# Fitting a minibinder to a Fusobacteriaceae DNA polymerase beta domain

The surface covered by this binder consists of a helix with exposed hydrophobic side chains, bordered by loops and strands rich in aspartate. It belongs to the DNA polymerase beta domain region of a Fusobacteriaceae protein.

Target sequence: MINLRKINLLRDKLQILYNAERVYVFGSYAWGEPTEDSDLDILVISNKFKELSLGKRIAKATDILFDLDFPVDLVVETSEEFNLSKNTRGSLESYVDSKGVVLHG

Starting minibinder, 88 residues: QAEERAELLERLEAELDVLERRAGAGEELTERQRDAFERRFAKYARRIARYIDEDDLENLRRRAEELARLLGGRSSRILRVVEELARQ

Co-folded model of the target and the binder:
Amino acid sequence: MINLRKINLLRDKLQILYNAERVYVFGSYAWGEPTEDSDLDILVISNKFKELSLGKRIAKATDILFDLDFPVDLVVETSEEFNLSKNTRGSLESYVDSKGVVLHG
Amino acid sequence: QAEERAELLERLEAELDVLERRAGAGEELTERQRDAFERRFAKYARRIARYIDEDDLENLRRRAEELARLLGGRSSRILRVVEELARQ
């Protein structure tokens, strides 16, 4: 099980890398029952790399993720992308907005 | 969609890029770090399975085979995952 100290260290690294407006935990660690096999699901709101494709924005964090000894699934969105998507019923972003755990912002 | 395929491929390639660089520099991952990396890689591979084309699959296979050699011949879950994709 991933402890809070590890989550906070990851939060700090992602915040610095992305100059993040906000960092959320979502998924089982936020509103479910995480198992030993569960990823820590993280959504970062940042405009820093908005000119890059979604995959390339996420790829910026690959060295950080490589140093971790626990599995993480990372989503990176701009402020505009997140705000537009959260208005769609049933979207991931609507669940993150309503049930996500705020780590930063 | 094409956007999801591109995202997943970029993620898989970034994972391989970092591993190739670190292995080339002589770095060794701990067992826990390796397990976490392999879980991420397998997750993205399963998601791209329905979208991946033959050229991209062959490229991933070639890179995975080279990584297996660099890691001392130890059976790599990365190569096994790519081989499973090729059998579909």
């Amino acid at each position: 099980m991933i402890n809070l100290r590890k989550i906070n260290l990851l939060r700090d690294k992602l915040q610095i890398l992305y100059n993040a407006e906000r960092v959320y935990v979502f998924g089982s660690y936020a509103w479910g029952e995480p198992t030993e096999d569960s990823d820590l699901d993280i959504l970062v709101i940042s405009n820093k790399f908005k000119e890059l494709s979604l995959g390339k924005r996420i790829a910026k964090a690959t060295d950080i993720l490589f140093d971790l000894d626990f599995p993480v699934d990372l989503v990176v969105e701009t402020s505009e992308e997140f705000n537009l998507s959260k208005n769609t019923r049933g979207s991931l972003e609507s669940y993150v907005d309503s049930k996500g755990v705020v780590l930063h912002g | 969609q094409a956007e999801e395929r591109a995202e997943l491929l970029e993620r898989l390639e970034a994972e391989l890029d970092v591993l190739e660089r670190r292995a080339g520099a002589g770095e060794e991952l701990t067992e826990r770090q390796r397990d976490a990396f392999e879980r991420r890689f397998a997750k993205y591979a399963r998601r791209i399975a329905r979208y991946i084309d033959e050229d991209d699959l062959e490229n991933l296979r070639r890179r995975a085979e080279e990584l297996a050699r660099l890691l001392g011949g130890r059976s790599s879950r990365i190569l096994r995952v790519v081989e499973e994709l090729a059998r579909q």

All structures and binding outcomes described here came from computation, not measurement. At each step, a script made several mutations in the incumbent, the best binder so far.

## The target helix and its acidic border

Step 1 was V18D+K43S. Binder V18 rested against target T62, D63 and F66, while binder K43 formed salt bridges with target D39 and D73. Predicted affinity decreased sharply. The variant could not be placed reliably on the target. Putting a carboxylate on a partly hydrophobic, partly acidic patch while removing a complementary positive charge could explain that.

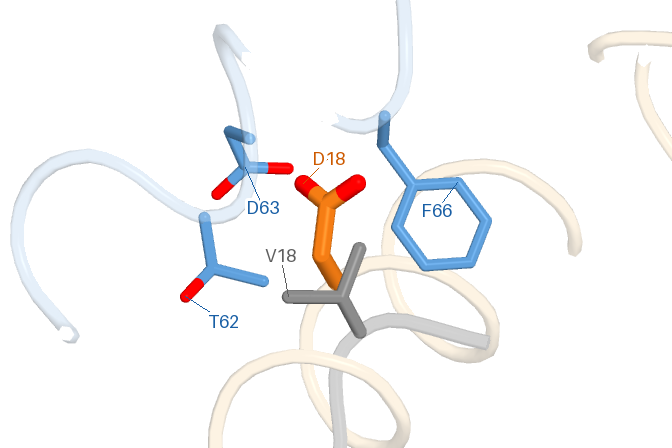
V18D is overlaid on the incumbent's pose, with the old side chain gray, the new one orange, and target T62, D63 and F66 blue. Only one of the repeated predictions is pictured each time, with dashes for its possible hydrogen bonds; some don't hold up in repeat predictions, and the text doesn't count them.

Step 2 tried R11V+L29M+R32F+R40Y. The original residues contacted target I58, F66, D69 and L65, respectively. The variant was inferior by the score. Y40 made hydrogen bonds to the target backbone at F70 and V72, but M29 had no stable partner, V11 lost a backbone hydrogen bond and F32 lost a salt bridge. Those losses may have outweighed the tyrosine's gains.

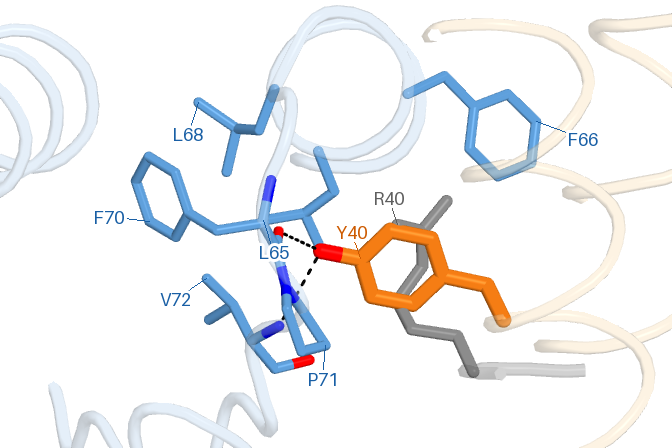
R40Y is shown among target L65, F66, F70, P71 and V72.

## Binder helix 1 and the start of the target helix

Step 3 combined E7D+E10D+R11T+R40K. Binder E7, E10 and R11 lay along the target from S53 to I58, and R40 bonded to the backbone of target L65. The set was predicted to weaken binding greatly. Both aspartates stayed in contact, but D10 lacked the glutamate's backbone hydrogen bonds, and T11 and K40 only grazed the target. Shortening so many side chains together probably loosened the fit.

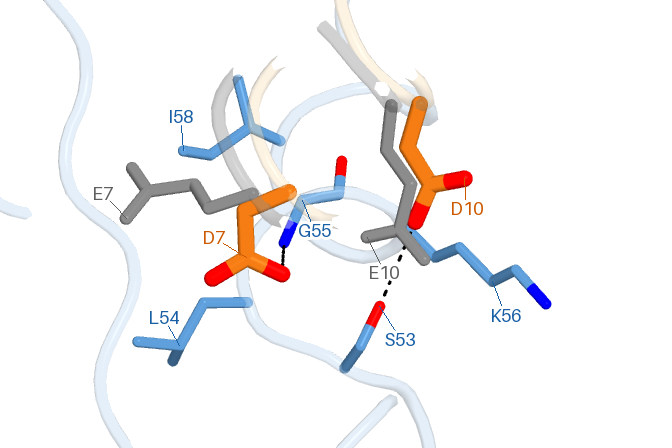
E10D and E7D appear beside target S53, L54, G55 and K56.

Step 4 introduced A14N+E15D+R32H+Y44A. Binder A14 sat against target A59 and T62, R32 paired with target D69, and E15 and Y44 made only marginal contact. This design was far inferior by the score. N14 no longer reached target T62, H32 lost the salt bridge, and binder E7 came away from the surface. A larger residue at position 14 may have displaced helix 1.

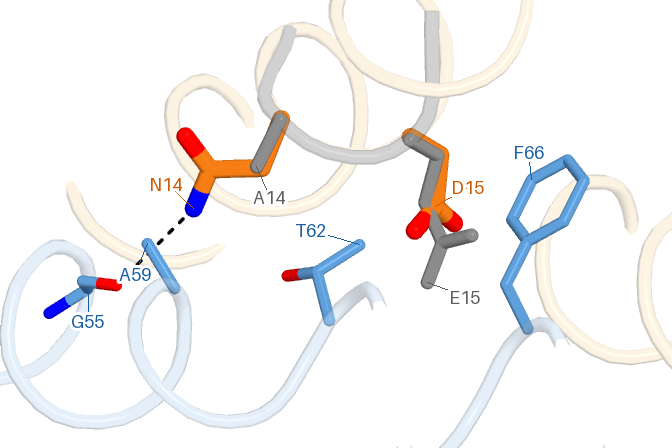
A14N and E15D are drawn with target G55, A59, T62 and F66.

Step 5, E10D+A14M, replaced the same alanine along with the glutamate that bonded to target S53 and the backbone of G55 and K56. A large decrease in predicted affinity followed. M14 kept the alanine's partners, while D10 merely leaned on target G55. The bulky methionine perhaps held the shorter acid out of hydrogen-bonding range.

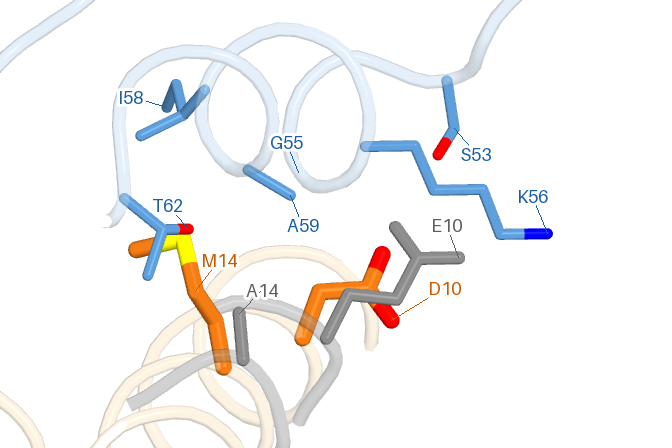
E10D and A14M face target S53, G55, K56, A59 and T62.

## The edges of the site

Step 6 was E7L+E15Q+R39K+K43R. Binder E7 touched target L54 and G55, and E15 skimmed target T62 and F66. Binder R39 engaged target D37 and P71, while K43 bridged target D39 and D73. The mutations were predicted to weaken binding. L7, K39 and R43 gave up target G55, P71 and D73, respectively, and Q15 stayed marginal. Small losses apparently added up, although both basic positions kept their charge.

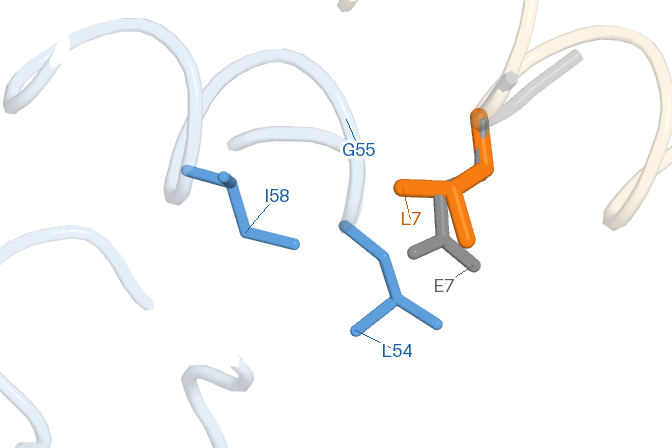
E7L is shown near target L54, G55 and I58.

Step 7 made Q33F+F37Y. Binder Q33 touched target D69 and bonded to the backbone of target D67, while F37 lay against target F66. Predicted affinity decreased. Y37 preserved the aromatic contact, but F33 only rested on target D67. A phenyl ring cannot replace an amide's hydrogen bond, which may have mattered on this acidic edge.

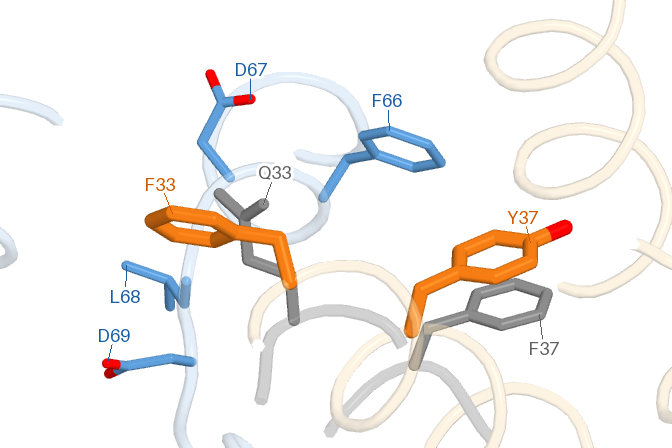
Q33F and F37Y appear with target F66, D67, L68 and D69.

## Along binder helices 1 and 2

Step 8 tested E13D+E15M. Binder E13 had no lasting contact, and E15 lightly brushed target T62 and F66. The pair was superior by the score and became the incumbent. D13 remained out of contact, M15 only grazed target T62, and binder R22 lost a backbone hydrogen bond, so the contacts did not explain the gain.

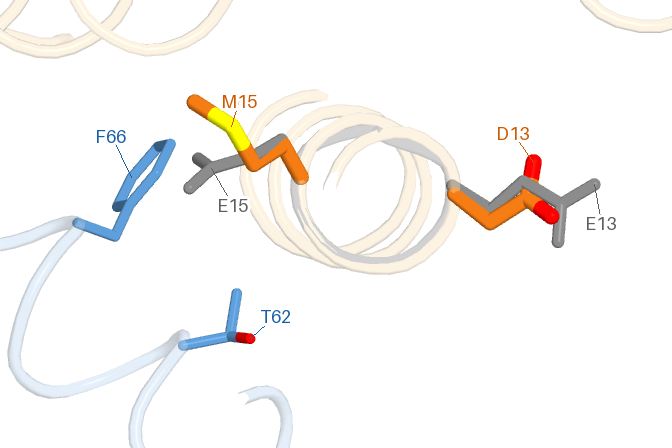
E15M and E13D are displayed with target T62 and F66.

Step 9 was E10D+R40M. Binder E10 bonded to target S53, G55 and K56, and R40 to the backbone of target L65. Predicted affinity increased, and both mutations were carried forward. D10 kept target S53 and formed a salt bridge with K56. M40 settled against target D39, P71, V72 and D73, and binder F37 reached target T62. The flexible, nonpolar methionine plausibly suited the proline and valine surface. Since E10D had also appeared in losing variants, its value may have depended on its companions.

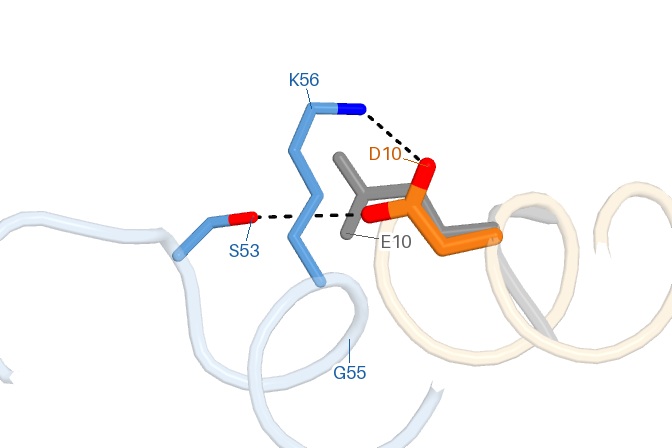
E10D is pictured beside target S53, G55 and K56.

Step 10 applied D10E+V18A+L71V+L79D. Binder D10 held target S53, G55 and K56, V18 covered target T62, D63 and F66, and binder L71 and L79 were off the interface. By the score, the result was inferior. E10 regained its backbone hydrogen bonds but lost the salt bridge, and A18 reached only target F66. Thinner central packing was a likely cause, though the remote mutations could have affected the fold.

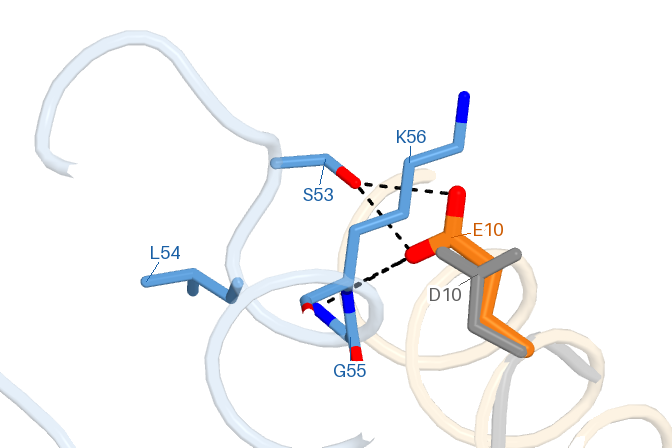
D10E is seen with target S53, L54, G55 and K56.

Step 11, D10E+M15A, again changed the partner of target K56, along with a methionine that skimmed target T62. This was predicted to weaken binding substantially. A15 touched target F66, but E10 made no salt bridge, binder R11 lost target D73, and A14 lost target T62. These scattered changes suggested a shift in how helix 1 sat.

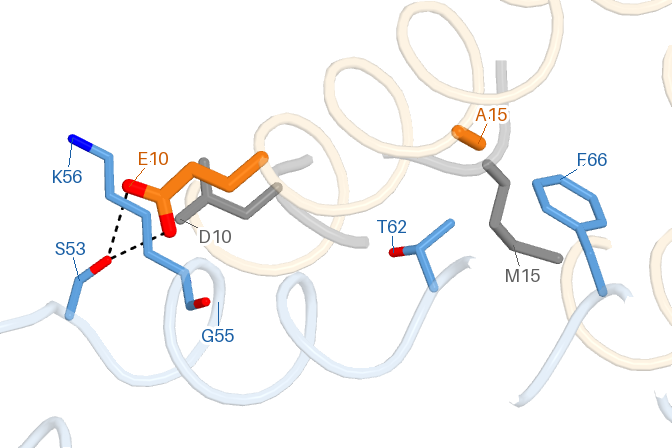
D10E and M15A are shown with target S53, G55, K56, T62 and F66.

Step 12 brought in D10Y+A14T+V18L+L19E. The replaced residues followed the target from S53 through A59 and T62 to F66, where binder L19 rested. Predicted affinity fell steeply, and no dependable bound arrangement emerged. Larger side chains may have crowded the helices apart, with the new charge beside target F66 adding to the cost.

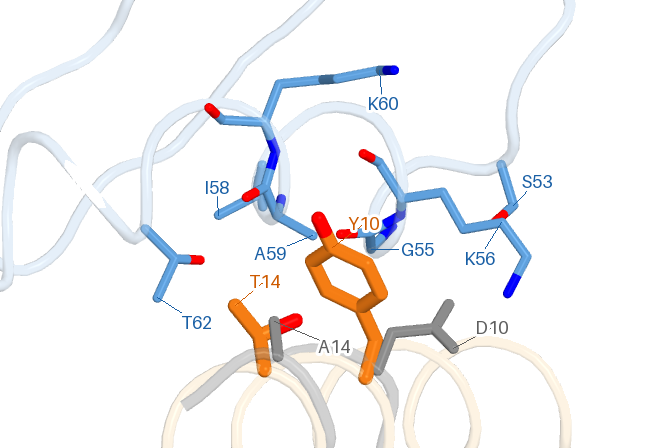
D10Y and A14T are superimposed on the incumbent's pose near target S53, K56, A59 and T62.

## Around target F66 and the neighboring strand

Step 13 was F37M+Y44R. Binder F37 contacted target T62 and F66, and Y44 by now formed a hydrogen bond with target D73. Predicted affinity was essentially unchanged, so the incumbent stayed. M37 kept only target F66, while R44 made a salt bridge with target D73. Either both mutations were tolerated or their effects cancelled.

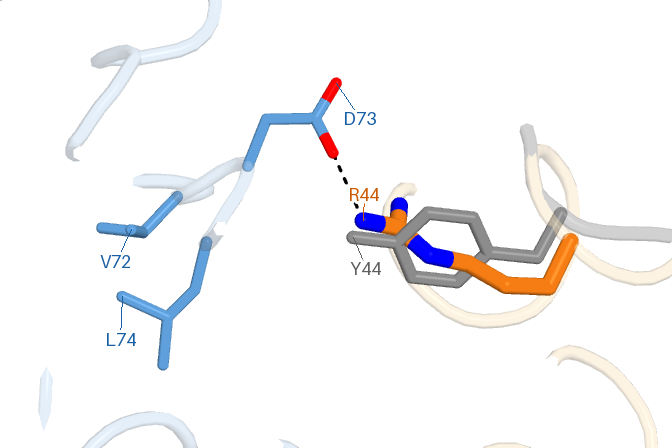
Y44R is drawn next to target V72, D73 and L74.

Step 14 tried R22S+L29W. Both original residues touched target F66, and R22 also paired with target D63 and D67. The variant proved far inferior by the score. S22 and W29 still met the phenylalanine, but the salt bridges were gone. Lost charge pairing was the simplest reading, although the tryptophan's bulk could have contributed.

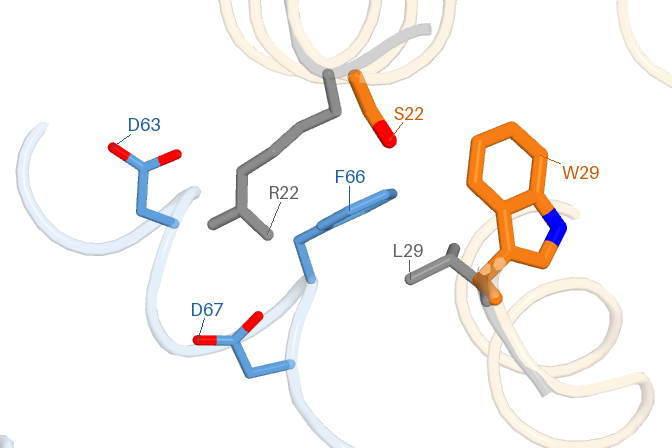
R22S and L29W appear around target D63, F66 and D67.

Step 15 combined V18A+M40I. Binder V18 lay on target T62, D63 and F66, and M40 spanned target D39 and P71 through D73. A marked weakening of binding was predicted. A18 lost target D63, and I40 retained only target P71 and V72. Both replacements had less reach, probably leaving the interface underfilled.

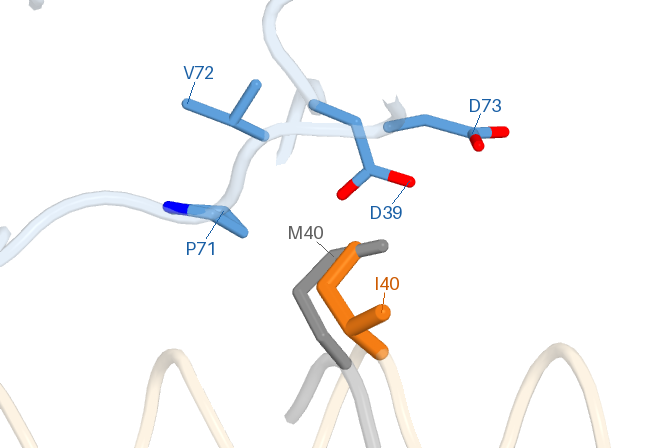
M40I is shown against target D39, P71, V72 and D73.

Step 16 introduced M15L+L29I+R39K+I48L. Binder M15 grazed target T62, L29 touched target F66, R39 held target D37 by a salt bridge and a backbone hydrogen bond, and I48 had no persistent partner. Predicted affinity increased, making this the incumbent. L15, I29 and L48 behaved like their predecessors, while K39 scarcely reached the target. Binder Q33 gained target F66, and F37 gained target L65. Better hydrophobic packing may have offset the lost polar contacts, but no single mutation could be credited.

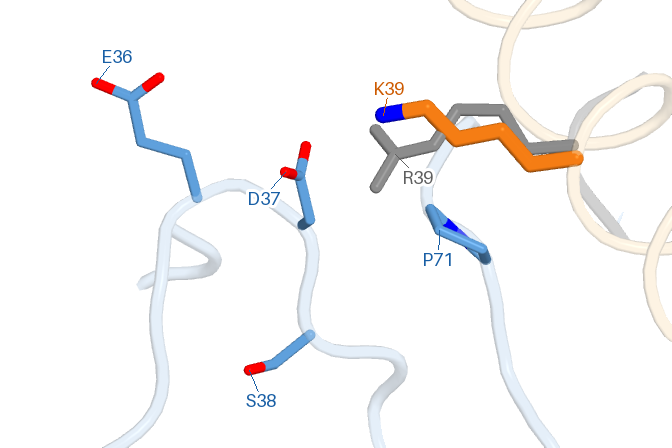
R39K is pictured with target E36, D37, S38 and P71.

## The whole interface

The best design came from step 16 and was far superior to the start by the score. Altogether it carried E10D+E13D+E15L+L29I+R39K+R40M+I48L.

Final sequence: QAEERAELLDRLDALLDVLERRAGAGEEITERQRDAFEKMFAKYARRLARYIDEDDLENLRRRAEELARLLGGRSSRILRVVEELARQ

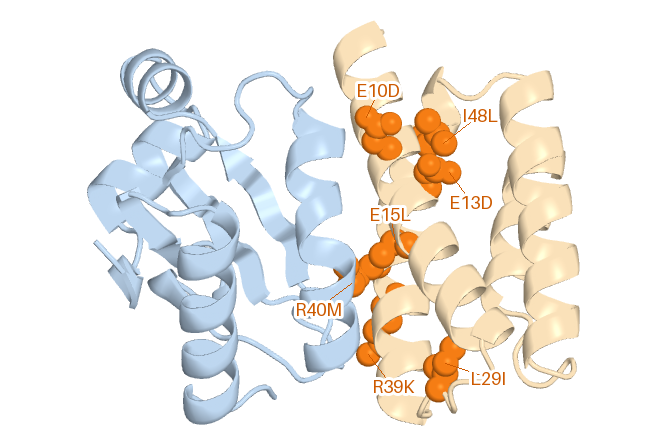
The final complex has the target in pale blue, the binder in pale orange, and side chains that differ from the start as orange spheres.

Because mutations always came in groups, preferences at individual positions remain inferences. The predictions favored a closely fitted nonpolar center, with a small A14 and medium-sized V18 against the target helix, and binder L19, I29 and F37 around target F66. Methionine at binder position 40, beside target P71, was part of the best combination.

Around that center, they favored complementary charges: binder D10 opposite target K56, R21 and R22 by target D63 and D67, R32 by target D69, and R11 and K43 toward target D73. Polar Q33 and Y44 completed the binder's rim, whereas a firm salt bridge to target D37 appeared dispensable. The predictions disfavored combinations that enlarged binder position 14, replaced V18, put acids against target F66, or removed the positive charge at binder positions 11, 22, 32 or 43.